# Editing an antibody against LigB-like protein from Leptospira interrogans

Target: MPAALVSISVSPTNSTVAKGLQENFKATGIFTDNSNSDITDQVTWDSSNTDILSISNASDSHGLASTLNQGNVKVTASIGGIQGSTDFKVTQALEHHHHHH

Starting heavy and light variable domains, each numbered sequentially: VH: EVKLVESGGGLVQPGGSLKLSCATSGFPVNLHSMYWVRQNSEKRLEWVAFIGAGDDKIFYADIVKGRFTISRDNAKNTLYLQMSRLKSEDTAMYYCTRALYFLNSRGRLSALTDDWGQGTLVTVSA VL: DIQMTQTTSSLSASLGDRVTISCRASQDIGGNLNWYQQKPDGTVKLLIFYTSDLHSGVPSRFSGSGSGTDYSLTISNLEQEDIATYFCQQDFNYPPTFGGGTKLEIL

Here is the predicted structure of the unmutated complex.
Amino acid sequence: MPAALVSISVSPTNSTVAKGLQENFKATGIFTDNSNSDITDQVTWDSSNTDILSISNASDSHGLASTLNQGNVKVTASIGGIQGSTDFKVTQALEHHHHHH
Amino acid sequence: EVKLVESGGGLVQPGGSLKLSCATSGFPVNLHSMYWVRQNSEKRLEWVAFIGAGDDKIFYADIVKGRFTISRDNAKNTLYLQMSRLKSEDTAMYYCTRALYFLNSRGRLSALTDDWGQGTLVTVSA
Amino acid sequence: DIQMTQTTSSLSASLGDRVTISCRASQDIGGNLNWYQQKPDGTVKLLIFYTSDLHSGVPSRFSGSGSGTDYSLTISNLEQEDIATYFCQQDFNYPPTFGGGTKLEIL
């Protein structure tokens, strides 16, 4: 029997990134024979709050996220109802933070 | 070990409603992607509706949108298709199927529908 | 939606023959083509996925080939149990779609 997809692992996990930056998320499929495969360009990416973090499903940029506003979100990769997710935190922009007088 | 049994078909007048059931065993229905597929008298197979694990994704064929609703009852391990405003072109044998995701020989995911029920016949006739 | 065409609706052959069933997609589907067998009692079974990968338990006399838009299923050394209708199905784009089927009869 061919190995079937069981779960999806999203990386990086539990990350924190400043506003105005980008993050590349990766989805790893885990199969019944315990093998792994990179399925980043085959899953659907979702952000629990697109005002805080956007994430791309466009050709050539699957899993590319942009940090837009400070806050917490959940990033989810899914295919056919099989999901993996991670929490993600966006902090204030570094330029504004570093302009203390 | 995997078993799917459709029921609830029958004769119904145009404009009527019918609810199909697919009793499943050998796997938890809420953890797998499920389709309803129909086959008309000319033997054409046509997907009708899809529900993903956890009910996160639901899709319908354009010709049934707004008239059909797919759902499941996880406690009863049963998939449903609620059909409303039925038309003569909805006459078909209705199958439920389970989709699995496998790596193909190129290392890419394929969705396979290798578990099918025996079907339940729906006839829409004046 | 991607349209799948099986131009031959019915095919007759003798035991021991080699038969080929054709399937054409309305666009390049990158080998994402599956074959199903429907027995006369209505039972449907997966035979081949991804053009040529044989599903578990399927006899080796079944084989698949093709690329792009044109695909075929070949049954060698035809047996009585092969009386069935054969459907191609693409899973390249959602929704998956099926060919019209080819009924195989044995003389």

All structures and binding outcomes here are computed rather than measured.

## Heavy glycine 52 to asparagine, heavy leucine 109 to phenylalanine, light phenylalanine 49 to tyrosine

Problem: Categorise this variant's predicted effect: affinity-enhancing, affinity-reducing or affinity-neutral.

Solution: Affinity-reducing, in the prediction, so the starting sequence remains the working design. Originally, heavy Gly52 grazes target Gly80 and Gly81, heavy Leu109 sits against target Phe31, Ile39, Gln42 and Ile79, and light Phe49 meets target Pro2. Larger side chains may crowd these sites, but the variant has no reliable pose and no single edit can be blamed.

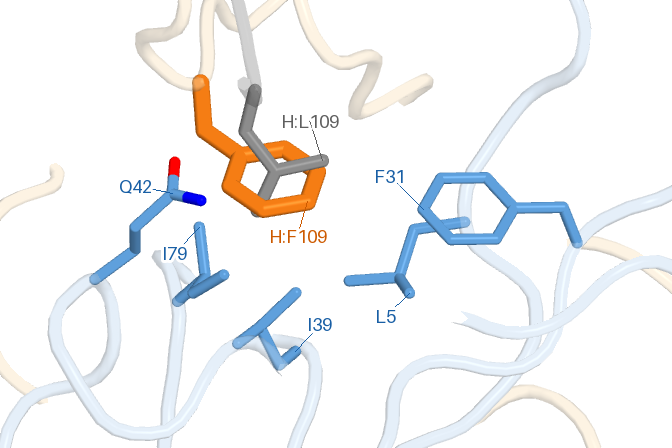
Heavy leucine 109 to phenylalanine near target Phe31, Ile39 and Ile79, with the old side chain gray, the new orange and the target blue. Here and below, any dashes link polar atoms that lie close in one sampled model; the discussion ignores those that don't recur across predictions.

## Heavy arginine 108 to proline

Problem: What happens to predicted binding with this edit?

Solution: It gets much weaker. Heavy Arg108, in CDR-H3, forms a salt bridge with target Asp41 and leans on target Gln42. No dependable pose emerges with proline, which lacks the charge and may distort the loop.

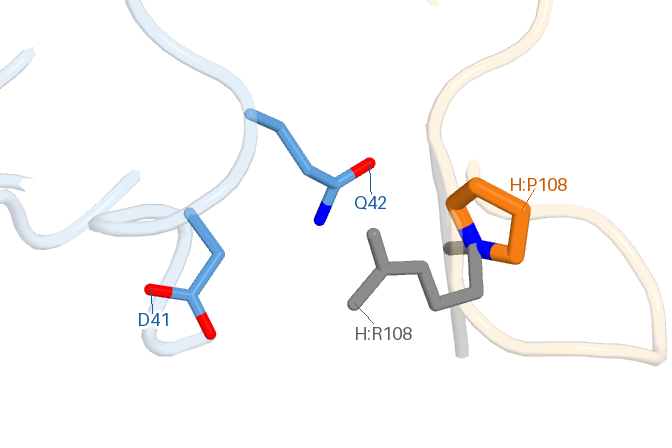
Heavy arginine 108 to proline, with target Asp41 and Gln42.

## Light serine 56 to methionine

Problem: Should this be considered a gain-of-binding variant?

Solution: Yes, it is predicted to gain binding and becomes the working design. In CDR-L2, light Ser56 hardly reaches target Met1, whereas methionine packs against it, probably burying more nonpolar surface. Heavy Gly107 also gains a backbone hydrogen bond to target Gln42.

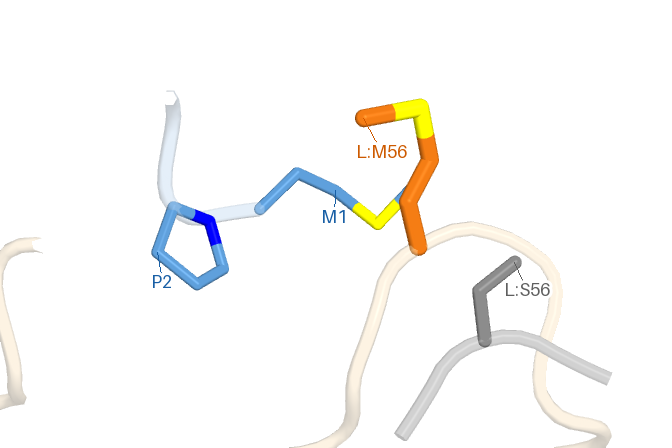
Light serine 56 to methionine, with target Met1 and Pro2.

## Light phenylalanine 49 to leucine

Problem: Predict this edit's effect on complex formation.

Solution: Complex formation is predicted to be disfavoured. The framework ring of light Phe49 rests on target Pro2, a contact leucine does not keep, perhaps for lack of a broad, flat face. Heavy Ala53 also loses its packing against target Gly81.

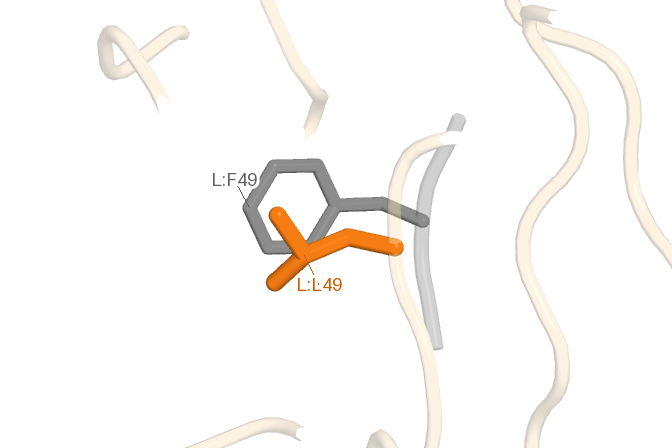
Light phenylalanine 49 to leucine, with the old binder overlaid on the new pose.

## Light histidine 55 to aspartate

Problem: Is this edit predicted to enhance affinity, reduce it or be neutral?

Solution: It is predicted to reduce affinity. Neither residue holds a steady target contact from this CDR-L2 position. Light Phe49 loses its hold on target Pro2, which suggests an indirect cost.

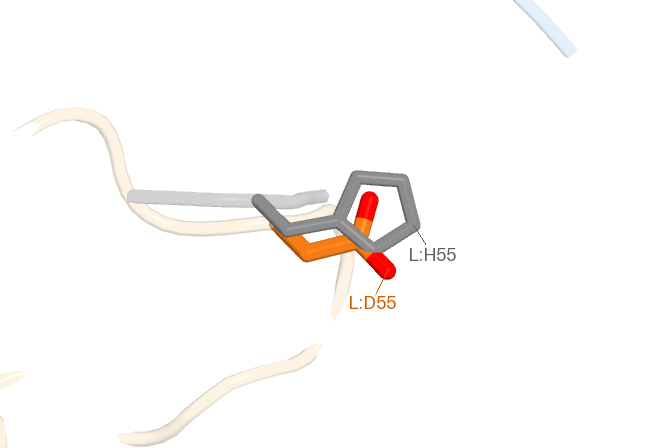
Light histidine 55 to aspartate, with the old binder overlaid on the new pose.

## Heavy phenylalanine 102 to tyrosine, heavy leucine 112 to isoleucine, light histidine 55 to aspartate

Problem: What happens to predicted binding with these edits?

Solution: It improves greatly, and all three enter the working design. Heavy Tyr102 keeps the aromatic packing on target Pro2 and Ala4 but not Ala3. Light Asp55 now reaches target Pro2, while heavy 112 stays off the interface.

Heavy Leu103 gains a backbone-to-backbone hydrogen bond with target Ala3, heavy Tyr101 reaches target Ile82, and heavy Gly107 switches its hydrogen bond from target Gln42 to Ser37. CDR-H3 may be better seated. Light Asp55 was unfavourable alone, so the credit belongs to the combination.

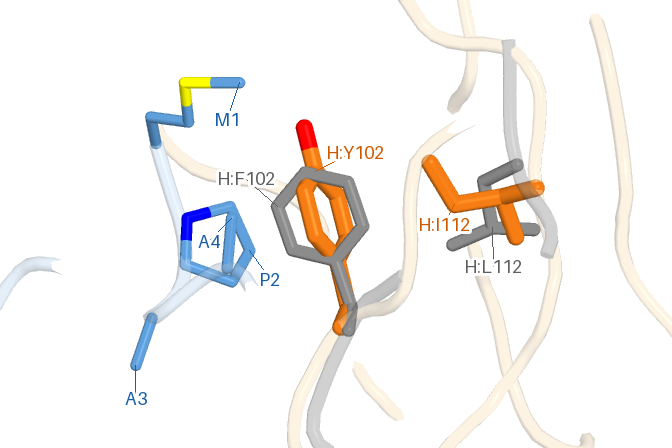
Heavy phenylalanine 102 to tyrosine and leucine 112 to isoleucine, with target Met1 through Ala4.

## Heavy tyrosine 101 to aspartate, heavy tyrosine 102 to histidine, light aspartate 55 to asparagine

Problem: Does this count as a gain-of-binding variant?

Solution: No, it is predicted to lose binding heavily. Beforehand, heavy Tyr101 covers target Leu5, Ile79, Gly80 and Ile82, while heavy Tyr102 and light Asp55 meet target Pro2. A charge in that nonpolar patch is plausibly costly, but the pose is uncertain and the edits cannot be separated.

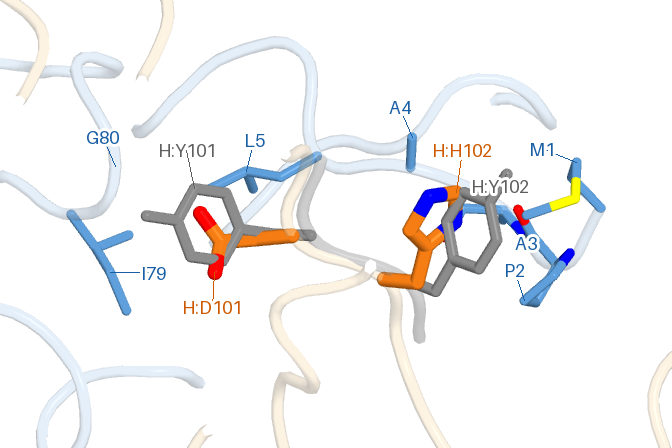
Heavy tyrosine 101 to aspartate and tyrosine 102 to histidine, with target Pro2, Leu5 and Ile79.

## Heavy serine 110 to lysine

Problem: Predict how complex formation responds.

Solution: It is predicted to be disfavoured. Neither residue steadily touches the target, so lysine may act by shifting CDR-H3. Some contacts appear elsewhere, but heavy Ser33 loses its hydrogen bond to target Gly80, and heavy Tyr101 leaves target Ile82.

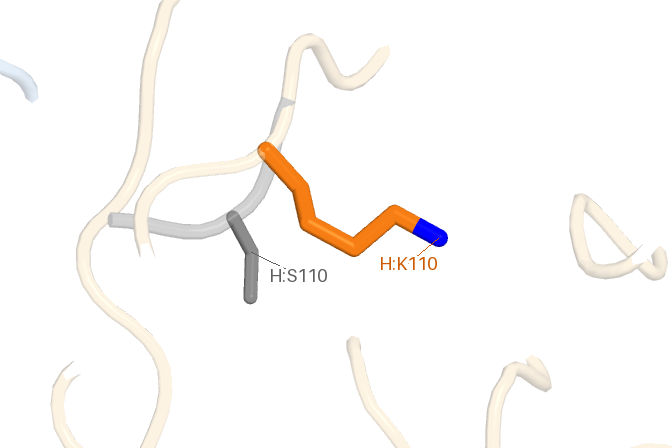
Heavy serine 110 to lysine, with no target residue close enough to draw.

## Heavy aspartate 56 to glutamate

Problem: Categorise this edit's predicted effect on affinity.

Solution: Affinity-neutral, as modelled, so aspartate stays. Heavy Asp56, in CDR-H2, hydrogen-bonds to target Gln83, which the longer glutamate only brushes. That bond seems to contribute little.

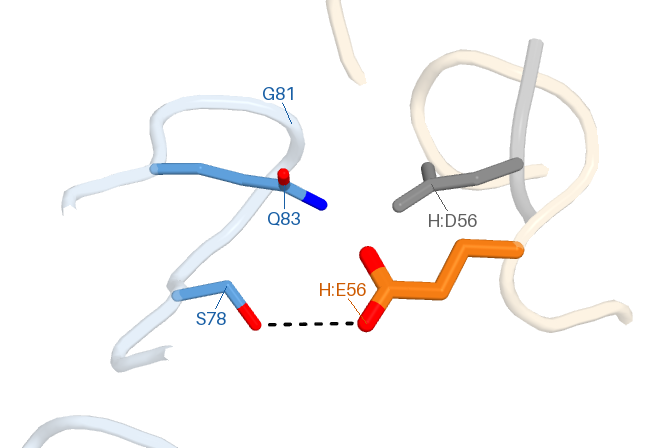
Heavy aspartate 56 to glutamate, with target Ser78, Gly81 and Gln83.

## Light methionine 56 to phenylalanine

Problem: What happens to predicted binding if we go with phenylalanine?

Solution: It is roughly unchanged, and methionine stays. Both pack against target Met1, suggesting that either nonpolar shape serves, although heavy Tyr101 loses contact with target Ile82.

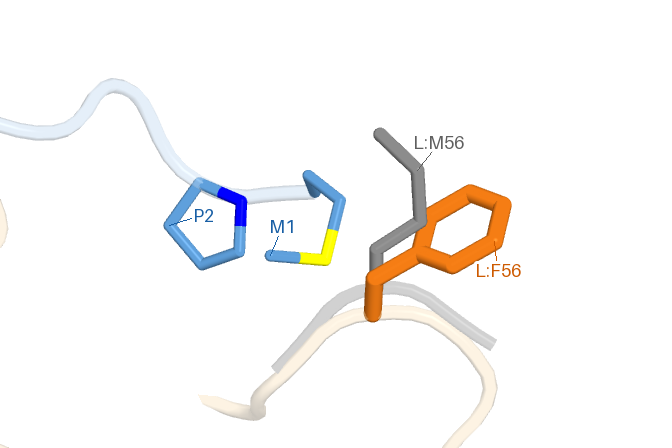
Light methionine 56 to phenylalanine, with target Met1 and Pro2.

## Heavy arginine 98 to lysine

Problem: Should this be considered a gain-of-binding variant?

Solution: No, predicted binding falls sharply. The charge is kept, and neither residue has a lasting target contact. Yet heavy Tyr101 loses target Ile82, and heavy Gly107 loses its bond to target Ser37. Arginine may brace the base of CDR-H3 in a way lysine cannot.

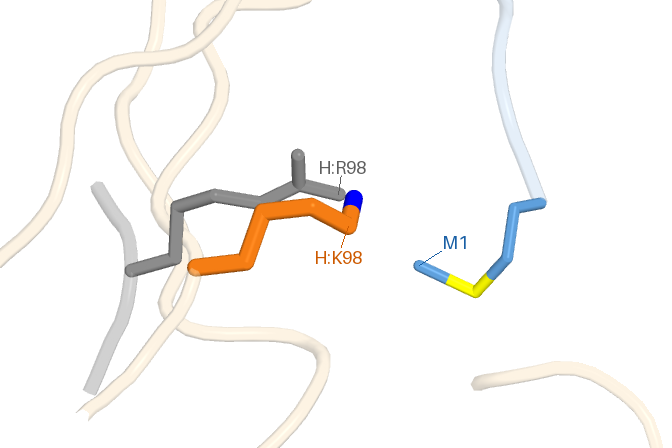
Heavy arginine 98 to lysine, with target Met1.

## Heavy tyrosine 101 to serine

Problem: Predict this edit's effect on complex formation.

Solution: Complex formation is predicted to be disfavoured. Serine keeps the backbone hydrogen bond and packing with target Leu5 but gives up target Ile79, Gly80 and Ile82. A large ring appears necessary to span this patch.

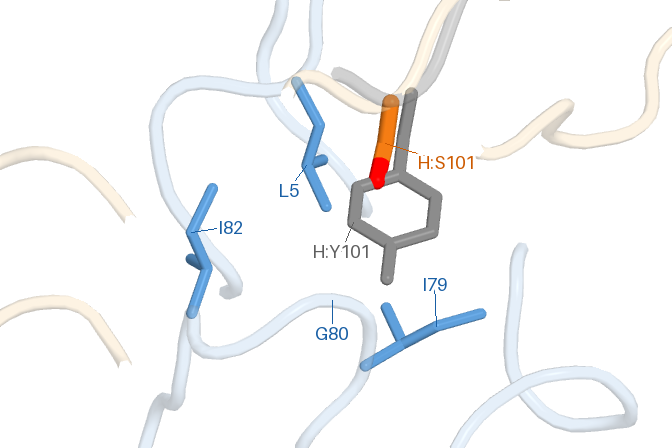
Heavy tyrosine 101 to serine, with target Leu5, Ile79, Gly80 and Ile82.

## Heavy serine 33 to alanine, heavy leucine 103 to serine, heavy aspartate 115 to threonine

Problem: Categorise this variant's predicted effect on affinity.

Solution: Strongly affinity-reducing, as computed. Heavy Ala33 lacks the hydroxyl that bonded to the backbone of target Gly80. Heavy Ser103 still contacts target Ala3 and Phe31, though with less nonpolar surface. Heavy 115 has no steady target contact either way, and heavy Gly107 loses its bond to target Ser37. Any of the edits could be responsible.

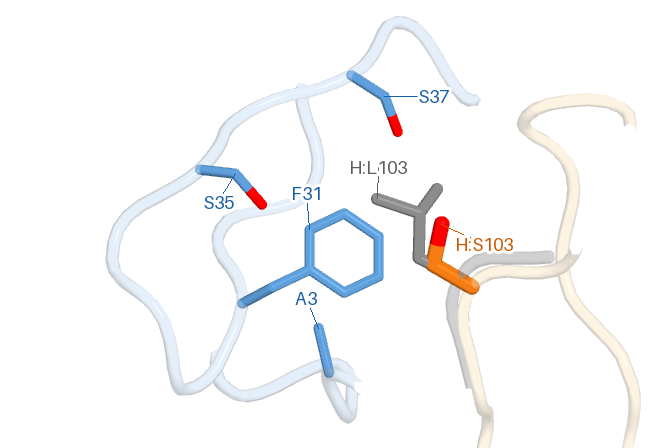
Heavy leucine 103 to serine, with target Ala3, Phe31, Ser35 and Ser37.

## Light aspartate 55 to isoleucine

Problem: What happens to predicted binding with this edit?

Solution: It gets much weaker. Isoleucine drops aspartate's contact with target Pro2, while heavy Ser33, Tyr101 and Gly107 lose target Gly80, Ile82 and Ser37 respectively. Such scattered losses suggest that, in this background, light Asp55 helps position the whole interface.

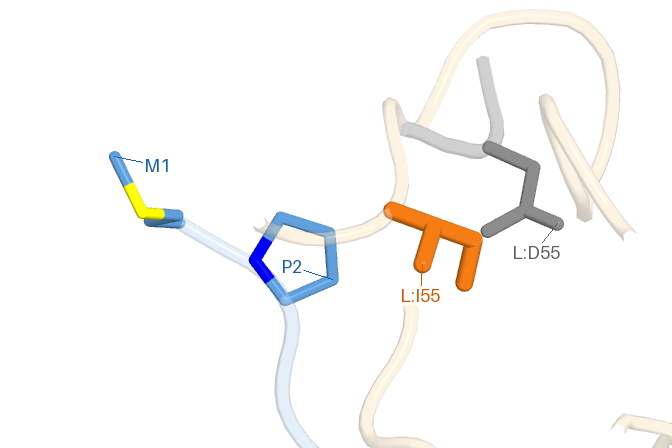
Light aspartate 55 to isoleucine, with target Met1 and Pro2.

## Heavy serine 33 to aspartate

Problem: Is this a gain-of-binding variant?

Solution: Yes, it is predicted to gain binding and becomes the working design. This CDR-H1 position trades a hydrogen bond to the backbone of target Gly80 for one to Gly81, where it also packs. Glycines leave their backbone accessible, which may suit a short carboxylate. Heavy Lys57 adds hydrogen bonds to target Ser78 and Gly80, and together these gains apparently outweigh some lost CDR-H3 contacts.

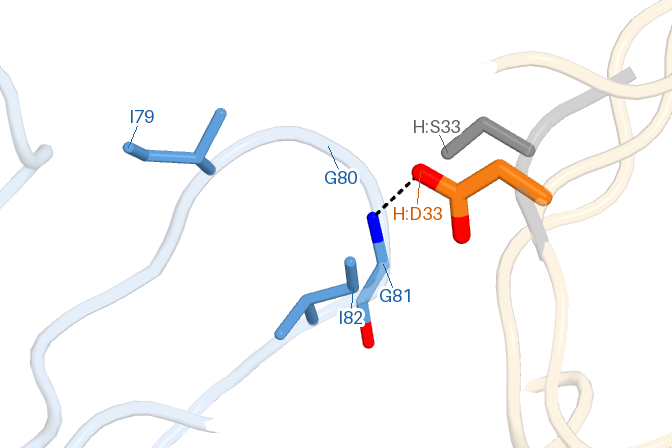
Heavy serine 33 to aspartate, with target Ile79 through Ile82.

## Heavy aspartate 33 to asparagine, heavy alanine 53 to serine, light methionine 56 to tyrosine

Problem: Predict how complex formation responds.

Solution: It is predicted to be strongly disfavoured. Heavy Asn33 loses the hydrogen bond to target Gly81, although heavy Ser53 makes one and light Tyr56 still packs against target Met1. Losing the carboxylate may matter, but this variant does not isolate it.

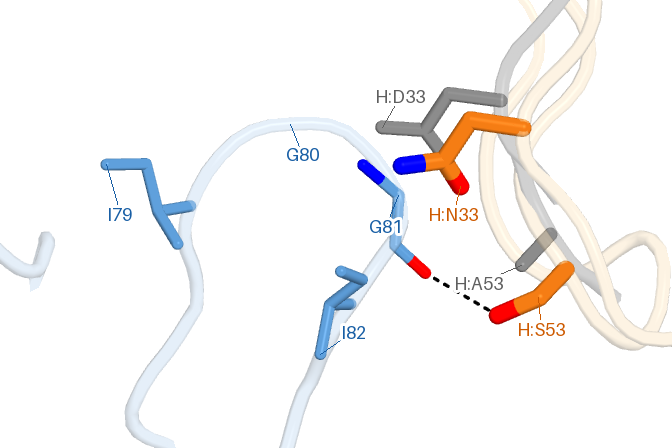
Heavy aspartate 33 to asparagine and alanine 53 to serine, with target Ile79 through Ile82.

## Heavy aspartate 33 to serine, heavy tyrosine 101 to phenylalanine, heavy leucine 109 to valine

Problem: Categorise this variant's predicted effect on affinity.

Solution: Affinity-reducing, in the prediction. Heavy Phe101 preserves tyrosine's contacts, but the shorter heavy Val109 no longer reaches target Ile39 or Ile79. Heavy Ser33 returns to target Gly80, to which heavy Lys57 loses its bond. Undoing the favourable aspartate and thinning the packing could both contribute.

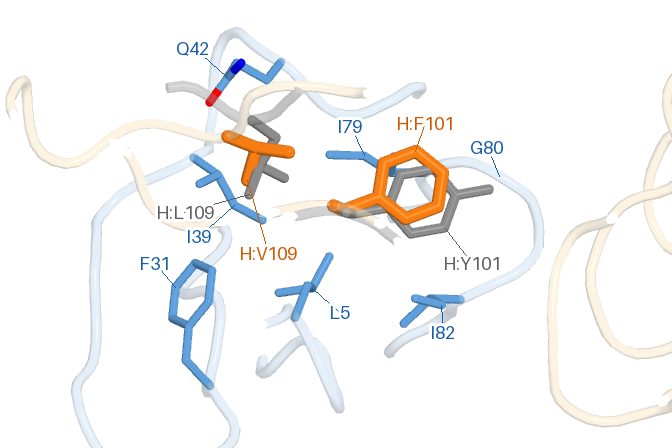
Heavy tyrosine 101 to phenylalanine and leucine 109 to valine, with target Leu5, Phe31, Ile39 and Ile79.

## Heavy aspartate 56 to histidine

Problem: What happens to predicted binding if we go with histidine?

Solution: Very little, so aspartate stays. Packing against target Gln83 replaces the hydrogen bond, again suggesting a tolerant position.

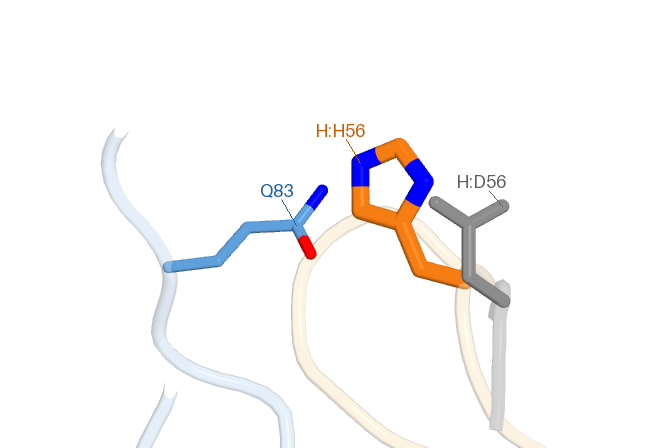
Heavy aspartate 56 to histidine, with target Gln83.

## What this target wants

The best design overall carries heavy Asp33, Tyr102 and Ile112 with light Asp55 and Met56. Its modelled interface is confident, and its predicted binding is far better than at the start.

Final sequences: VH: EVKLVESGGGLVQPGGSLKLSCATSGFPVNLHDMYWVRQNSEKRLEWVAFIGAGDDKIFYADIVKGRFTISRDNAKNTLYLQMSRLKSEDTAMYYCTRALYYLNSRGRLSAITDDWGQGTLVTVSA VL: DIQMTQTTSSLSASLGDRVTISCRASQDIGGNLNWYQQKPDGTVKLLIFYTSDLDMGVPSRFSGSGSGTDYSLTISNLEQEDIATYFCQQDFNYPPTFGGGTKLEIL

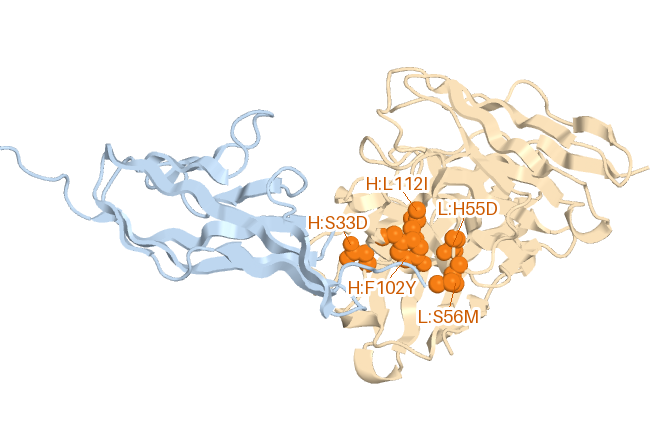
The final complex, with the target pale blue, the binder pale orange and changed side chains as orange spheres.

The predictions favour an interface carried by CDR-H3. That means an aromatic ring at heavy 101 over target Leu5, Ile79 and Ile82, and arginine at heavy 108 for target Asp41. Leucines at heavy 103 and 109 cover target Phe31, although neither was tested alone.

At the target's N-terminus, they favour rings at heavy 102 and light 49 against Pro2, and a sizeable nonpolar side chain at light 56 against Met1. At the target's Gly80–Gly81 loop, they favour aspartate at heavy 33, joined by heavy Lys57. Heavy 56 accepts several side chains.

They disfavour trimming the rings at heavy 101 or light 49, proline at heavy 108, lysine at heavy 98 or 110, and isoleucine at light 55. Aspartate at light 55 is favoured only alongside the accompanying heavy-chain edits.